Designing a minibinder for choline binding protein F

How can a small helical protein grip a surface where tryptophan and tyrosine rings lie beside polar loops? Rings offer area to bury, while polar groups need new partners for any water they give up. This is the problem posed by our site on choline binding protein F from Streptococcus.

The target sequence, possibly a single domain of the protein: MKTGWQYLGNKWYYLRSSGAMATGWYQDGSTWYYLNTSNGAMTTGWFQVNGKWYYAYSSGALAVNTTVDGYYVNYNGEWVR

The starting binder, with 80 residues in three helices: DNHRSKASKRIRANQDAEALMRMAKSAMAQARRNGDNSPETRDALRDLMKQLEKLLPDASPELQKAIRRLLREIKKFLKQ

All the structures and binding effects that follow are computed by a structure prediction model, and none is measured in a laboratory. Mutations are always in the binder, and each variant is made from the current lead and compared with it.

1. If we change A to G at position 44 and L to I at position 63, do we lose affinity? No, we are predicted to gain it, and this variant becomes the current lead. Binder A44 rests against target Y7 and W12, whereas glycine only grazes them, and binder D47 now lies against that tyrosine and hydrogen bonds to the tryptophan. Removing a methyl group may make room for this. Position 63 has no lasting target contact, but we cannot divide the credit.

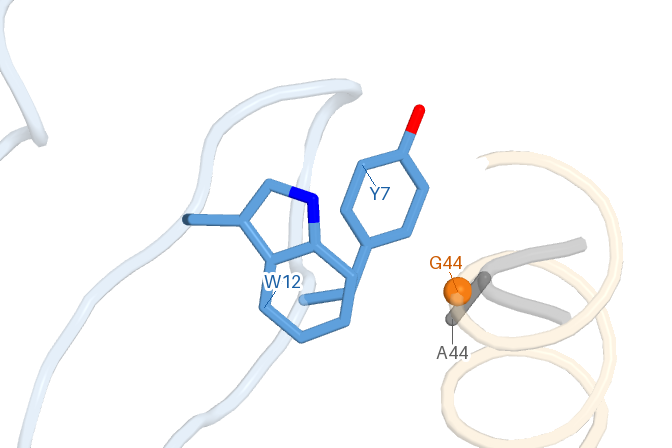
A to G at position 44 beside target Y7 and W12, with the old side chain in gray, the new residue in orange and the target in blue. Dashes in these pictures mark polar contacts in a single prediction; the text follows the consensus of the predictions, so the two can differ.

2. What's the verdict on A to R at position 29, D to Y at position 47 and F to V at position 77? Neutral: predicted binding is about the same, so the current lead stays. Binder Y47 leaves target Y7, leans on target W12 and hydrogen bonds to the backbone of target S58. Binder Q51 loses contacts while S26 and Q30 gain some, perhaps an even trade. Positions 29 and 77 remain outside the interface.

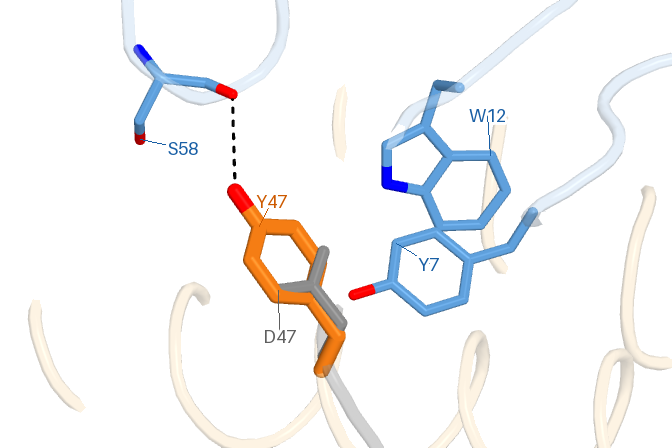
D to Y at position 47, with target Y7, W12 and S58.

3. Is A to L at position 27 likely to gain or lose affinity? It is predicted to gain, and we carry it forward into the current lead. Alanine makes no consistent contact, but leucine reaches target W12. The likely benefit is that a longer hydrophobic side chain shields more of that broad ring from water.

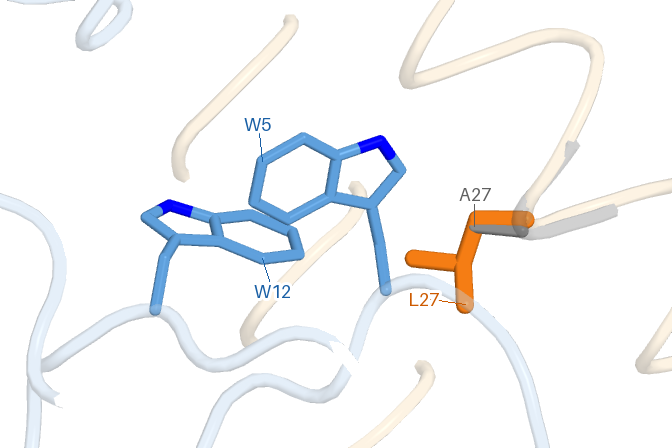
A to L at position 27, with target W5 and W12.

4. With D to Y at position 47 alone, would the binder hold on more firmly? No, far less firmly in the model. Tyrosine touches target Y7 and W12 but lacks aspartate's hydrogen bond to the latter. Binder R12 and Q15 also lose their bonds to the target backbone, suggesting that the bulky ring disturbs how this binder sits.

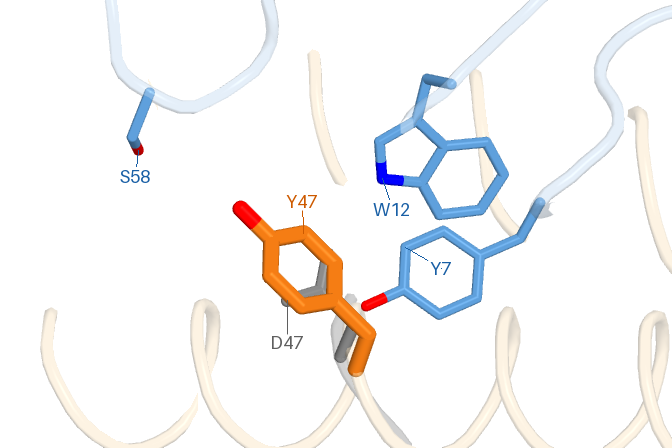
D to Y at position 47, near target Y7, W12 and S58.

5. Does K to R at position 75 improve binding? No, the prediction is roughly neutral, and we keep lysine. Both side chains are positively charged and neither engages the target from helix 3, so little change is what we might expect.

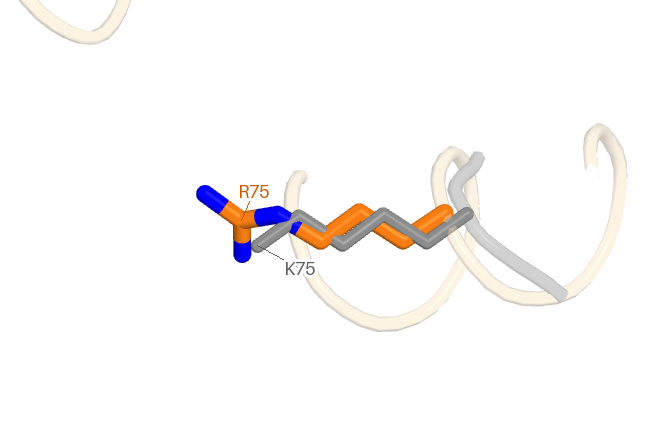
K to R at position 75, with no target residue near enough to draw.

6. Do we lose affinity by combining A to R at position 29 with D to Y at position 47? Yes, predicted affinity falls. Binder R29 finds no partner. Binder Y47 bonds to the backbone of target S58, but gives up the contact with target Y7 and the hydrogen bond to target W12. A similar exchange is tolerated in variant 2, which has A27 and V77 in the binder, so its cost seems to depend on context.

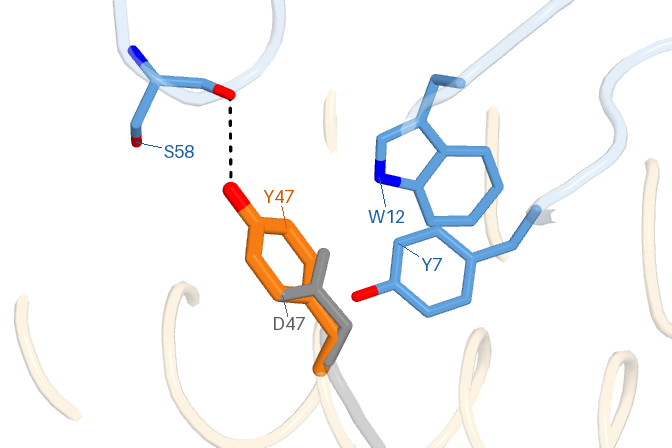
D to Y at position 47, alongside target Y7, W12 and S58.

7. How should we judge L to Y at position 20 with D to Q at position 43? Unfavourably, with weaker predicted binding. Binder L20 sits against target S59, and tyrosine adds hydrogen bonds to the backbone of target S58 and S59. Position 43 touches target Y7 either way. However, binder R12, Q15 and Q30 all lose bonds to the target backbone, so local gains may come at the expense of the wider fit.

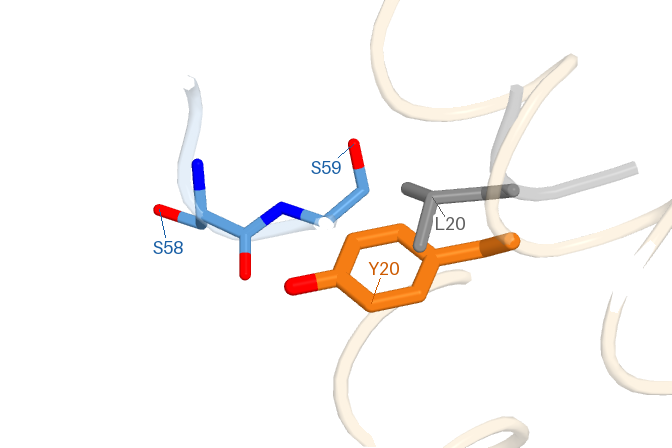
L to Y at position 20, with target S58 and S59.

8. Should we expect a gain or a loss from A to R at position 29 with E to S at position 62? A loss of affinity is predicted. Neither position has a stable target contact before or after. The binder becomes more positive, but the contacts do not explain the result.

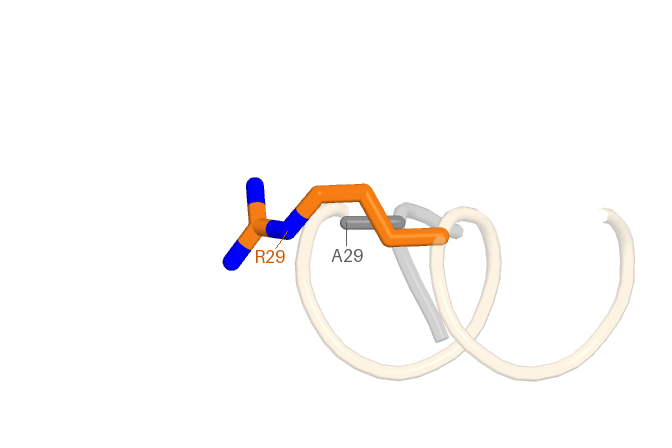
A to R at position 29, with no target residue close enough to show.

9. Would S to L at position 8 and A to R at position 29 give a firmer hold? No, the modelled hold is weaker. The new leucine brushes target T66, where serine has no regular contact, and the arginine again stays off the target. Binder D36 even gains a salt bridge with target K2, so the contacts leave this loss unexplained.

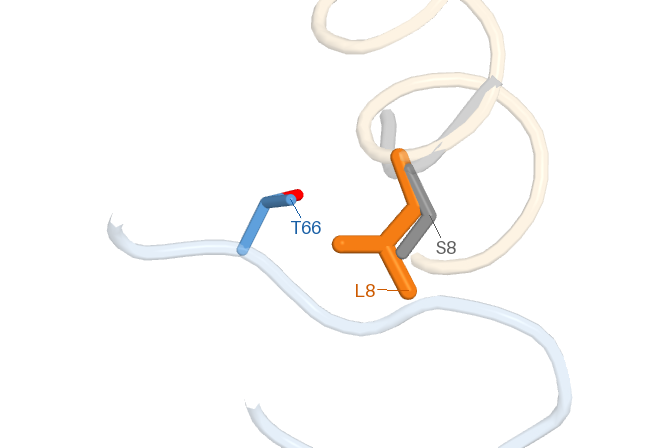
S to L at position 8, with target T66.

10. Does binding improve with I to H at position 11, Q to T at position 15 and D to Q at position 43? No, it is predicted to worsen. Binder T15 still touches target Y57, but lacks glutamine's hydrogen bonds to that residue and the backbone of target V64. Position 11 remains marginal and position 43 stays against target Y7. Threonine may be too short, though its effect is not isolated.

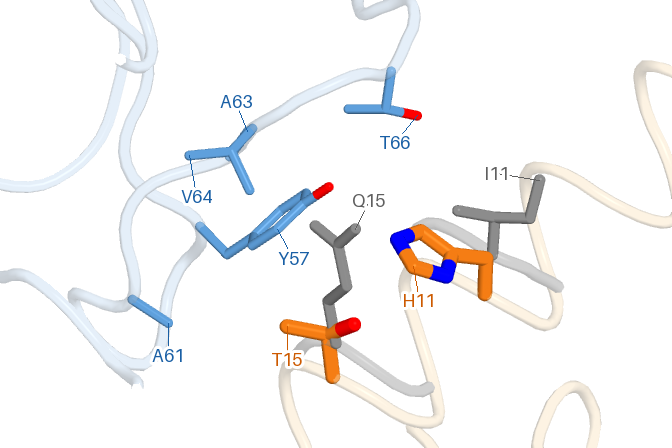
Q to T at position 15 and I to H at position 11, with target Y57, V64 and T66 among the residues drawn.

11. If we change A to E at position 19, S to T at position 26 and D to E at position 47, do we lose affinity? Yes, computed affinity drops. Binder E19 presses on target Y57 and A61, replacing alanine's faint contacts, while position 26 still just skims target W5. Binder E47 lacks the hydrogen bond to target W12, and binder R12 leaves target Y57. The longer side chains may be shifting the binder into a poorer position.

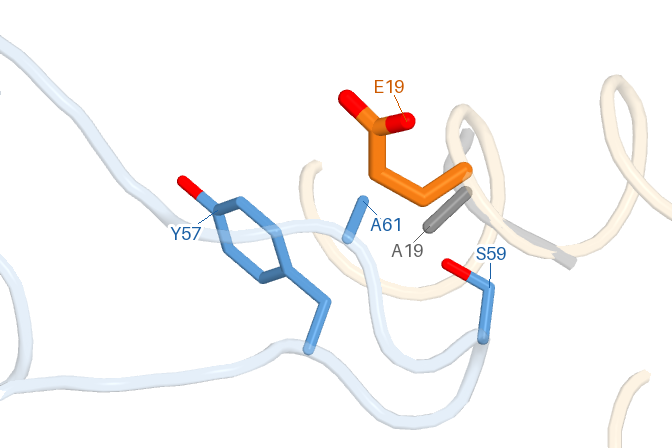
A to E at position 19, with target Y57, S59 and A61 and the old binder laid onto the new pose.

12. What's the verdict on L to I at position 27 with G to A at position 44? Unfavourable: modelled binding weakens. Isoleucine reaches target W5 as well as W12, and alanine settles back against target Y7 and W12. Yet binder R12 and Q15 lose their bonds to the target backbone. The restored methyl may act as a wedge, which would fit variant 1, but either mutation could contribute.

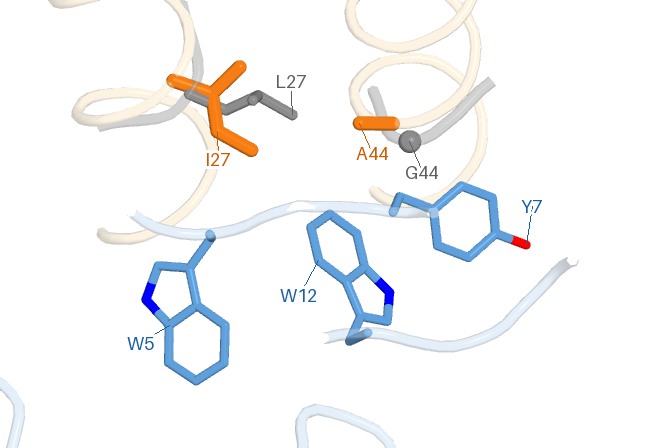
L to I at position 27 and G to A at position 44, with target W5, Y7 and W12.

13. Is L to A at position 20 likely to raise or lower affinity? The prediction is that it lowers it. Alanine keeps only a trace of leucine's contact with target S59, and binder Q51 loses its hydrogen bond to target S58. Even a polar loop has carbon surface to cover, and a methyl group is probably too small for it.

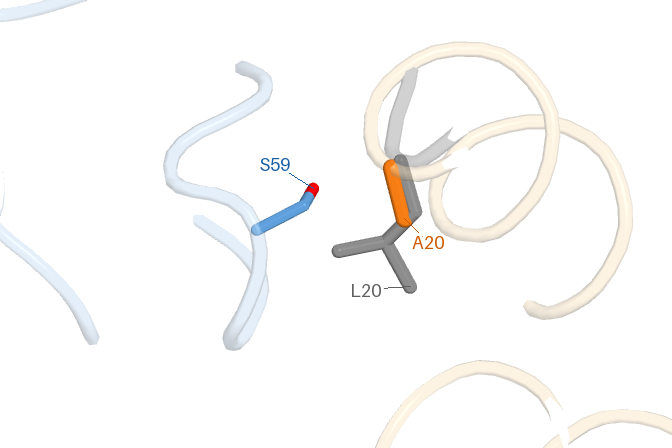
L to A at position 20, with target S59.

14. Would the binder grip more firmly with L to H at position 20, M to F at position 23 and D to V at position 47? No, the predicted grip is far weaker. Histidine adds hydrogen bonds to target S58 and S59, and phenylalanine reaches target Y33 in addition to W5 and W12. But valine cannot replace aspartate's hydrogen bond to target W12, and binder R12 and Q15 let go of the target backbone. We cannot assign the loss to one mutation.

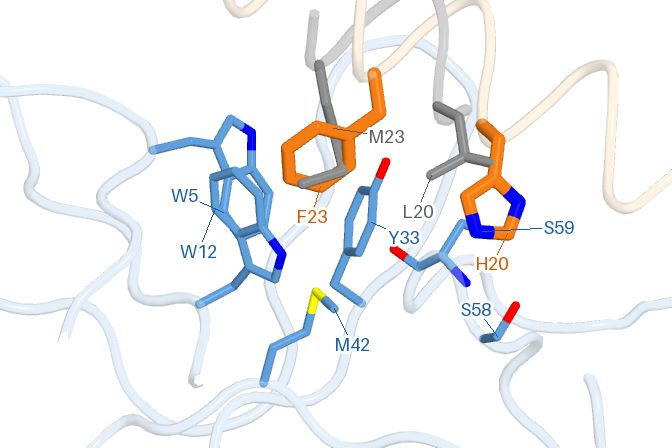
M to F at position 23 and L to H at position 20, with target W5, W12, Y33, M42, S58 and S59.

15. Do R to I at position 22, G to R at position 44 and Q to T at position 51 improve binding? No, predicted binding is far worse, and the model cannot place the binder reliably. In the current lead, R22 and Q51 hydrogen bond to target T31 and S58 respectively. Losing those bonds, or crowding target Y7 and W12 with arginine, could be responsible, but we have no trustworthy new contacts to check.

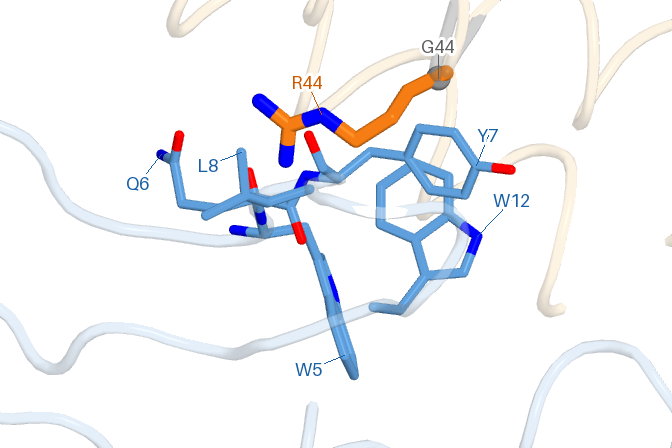
G to R at position 44, with the variant laid onto the earlier design's pose beside target W5, Q6, Y7, L8 and W12.

16. If we change R to N at position 12, M to F at position 23 and L to I at position 27, do we lose affinity? No, predicted affinity rises, and all three mutations enter the current lead. Binder N12 hydrogen bonds to target D69, replacing arginine's contacts with target Y57 and T67, while binder Q15 switches its hydrogen bonding to target T66. Phenylalanine keeps methionine's hold on target W5 and W12 and adds target S59, and isoleucine spans both tryptophans where leucine meets only one. Since F23 and I27 also occur in binders that fare worse, the benefit may depend on the combination.

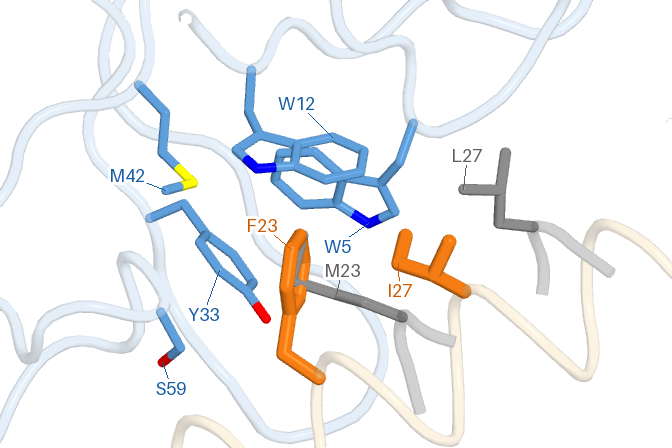
M to F at position 23 and L to I at position 27, with target W5, W12, Y33, M42 and S59.

17. How should we judge F to M at position 23 with A to R at position 29? As neutral: computed binding hardly changes, and the current lead stands. Methionine loses target S59 but still covers target W5 and W12, and arginine stays clear of the interface. Binder N12 trades target D69 for Y57 and T66. Covering the tryptophans apparently does not require an aromatic ring.

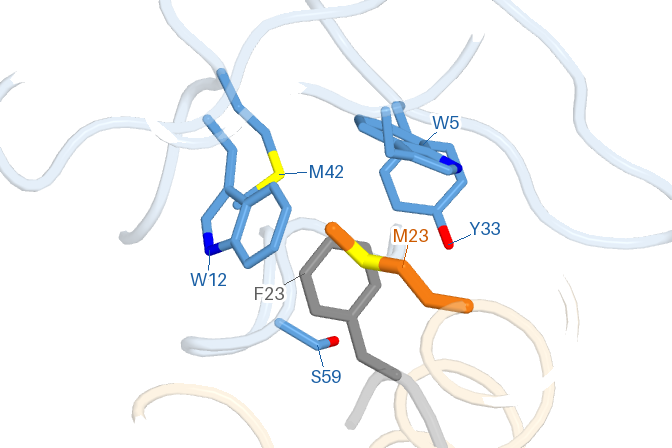
F to M at position 23, with target W5, W12, Y33, M42 and S59.

18. Is L to Y at position 20, on its own, likely to gain or lose affinity? It is predicted to lose. Both side chains lie against target S58 and S59, and binder D16 gains contact with target Y57, so the contacts reveal no clear cause. A rigid ring may simply fit this loop less well than leucine.

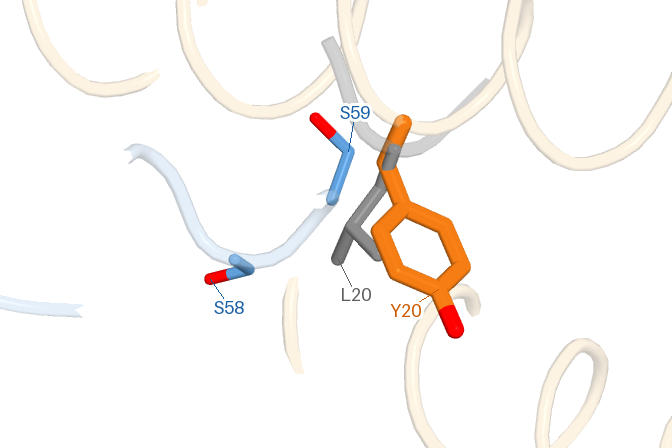
L to Y at position 20, beside target S58 and S59.

19. Would N to R at position 12, Q to T at position 15 and E to S at position 62 tighten the hold? No, it loosens in the model. Arginine turns the hydrogen bond with target D69 into a salt bridge and also bonds to target Y55, while position 62 stays away. Threonine keeps target Y57 but loses the bond to target T66. As in variant 10, glutamine's reach may be what is missing.

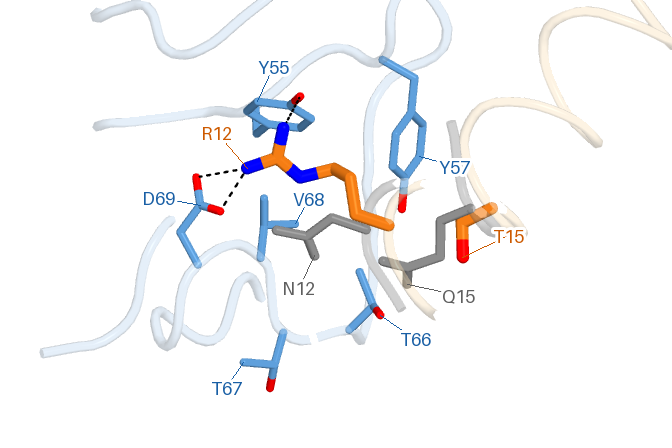
N to R at position 12 and Q to T at position 15, with target Y55, Y57, T66, T67, V68 and D69.

The best design overall is variant 16, predicted to bind far better than the start, with a confidently modelled interface. It carries R to N at position 12, M to F at position 23, A to I at position 27, A to G at position 44 and L to I at position 63.

Its sequence: DNHRSKASKRINANQDAEALMRFAKSIMAQARRNGDNSPETRDGLRDLMKQLEKLLPDASPEIQKAIRRLLREIKKFLKQ

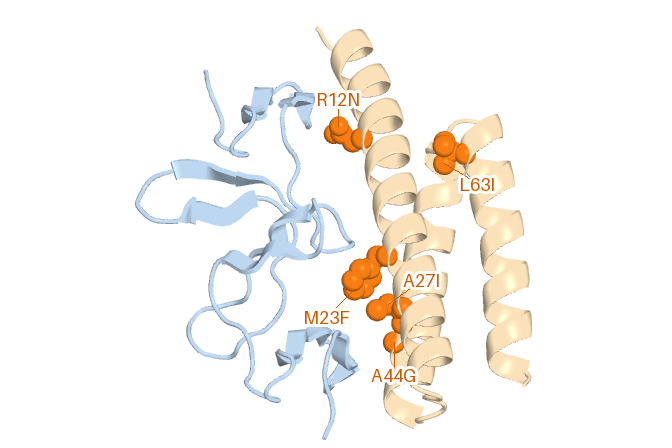
The whole final complex, with the target in pale blue, the binder in pale orange and side chains that differ from the start as orange spheres.

So what does this target want from a binder? The predictions favor hydrophobic cover for target W5 and W12, supplied by phenylalanine or methionine at binder position 23 and leucine or isoleucine at 27, with binder L48 alongside. Nearby they favor glycine at binder position 44, though it is never tested alone, and aspartate at 47, against target Y7.

Along the rest of the site, they favor leucine at binder position 20 against target S58 and S59, and polar side chains for hydrogen bonding: binder N12 to target D69, binder Q15 to target T66 and binder D16 to target S58. Binder Q30 adds a bond to the backbone of target W5, although neither it nor binder D16 is ever varied.

The clearest things to avoid in the binder are alanine or tyrosine at position 20 and tyrosine at 47. On the weaker evidence of combined mutations, the predictions also disfavor threonine at 15 and a large side chain at 44. Above all, they favor a good fit across the whole site, since an added contact in one place often comes with losses in another.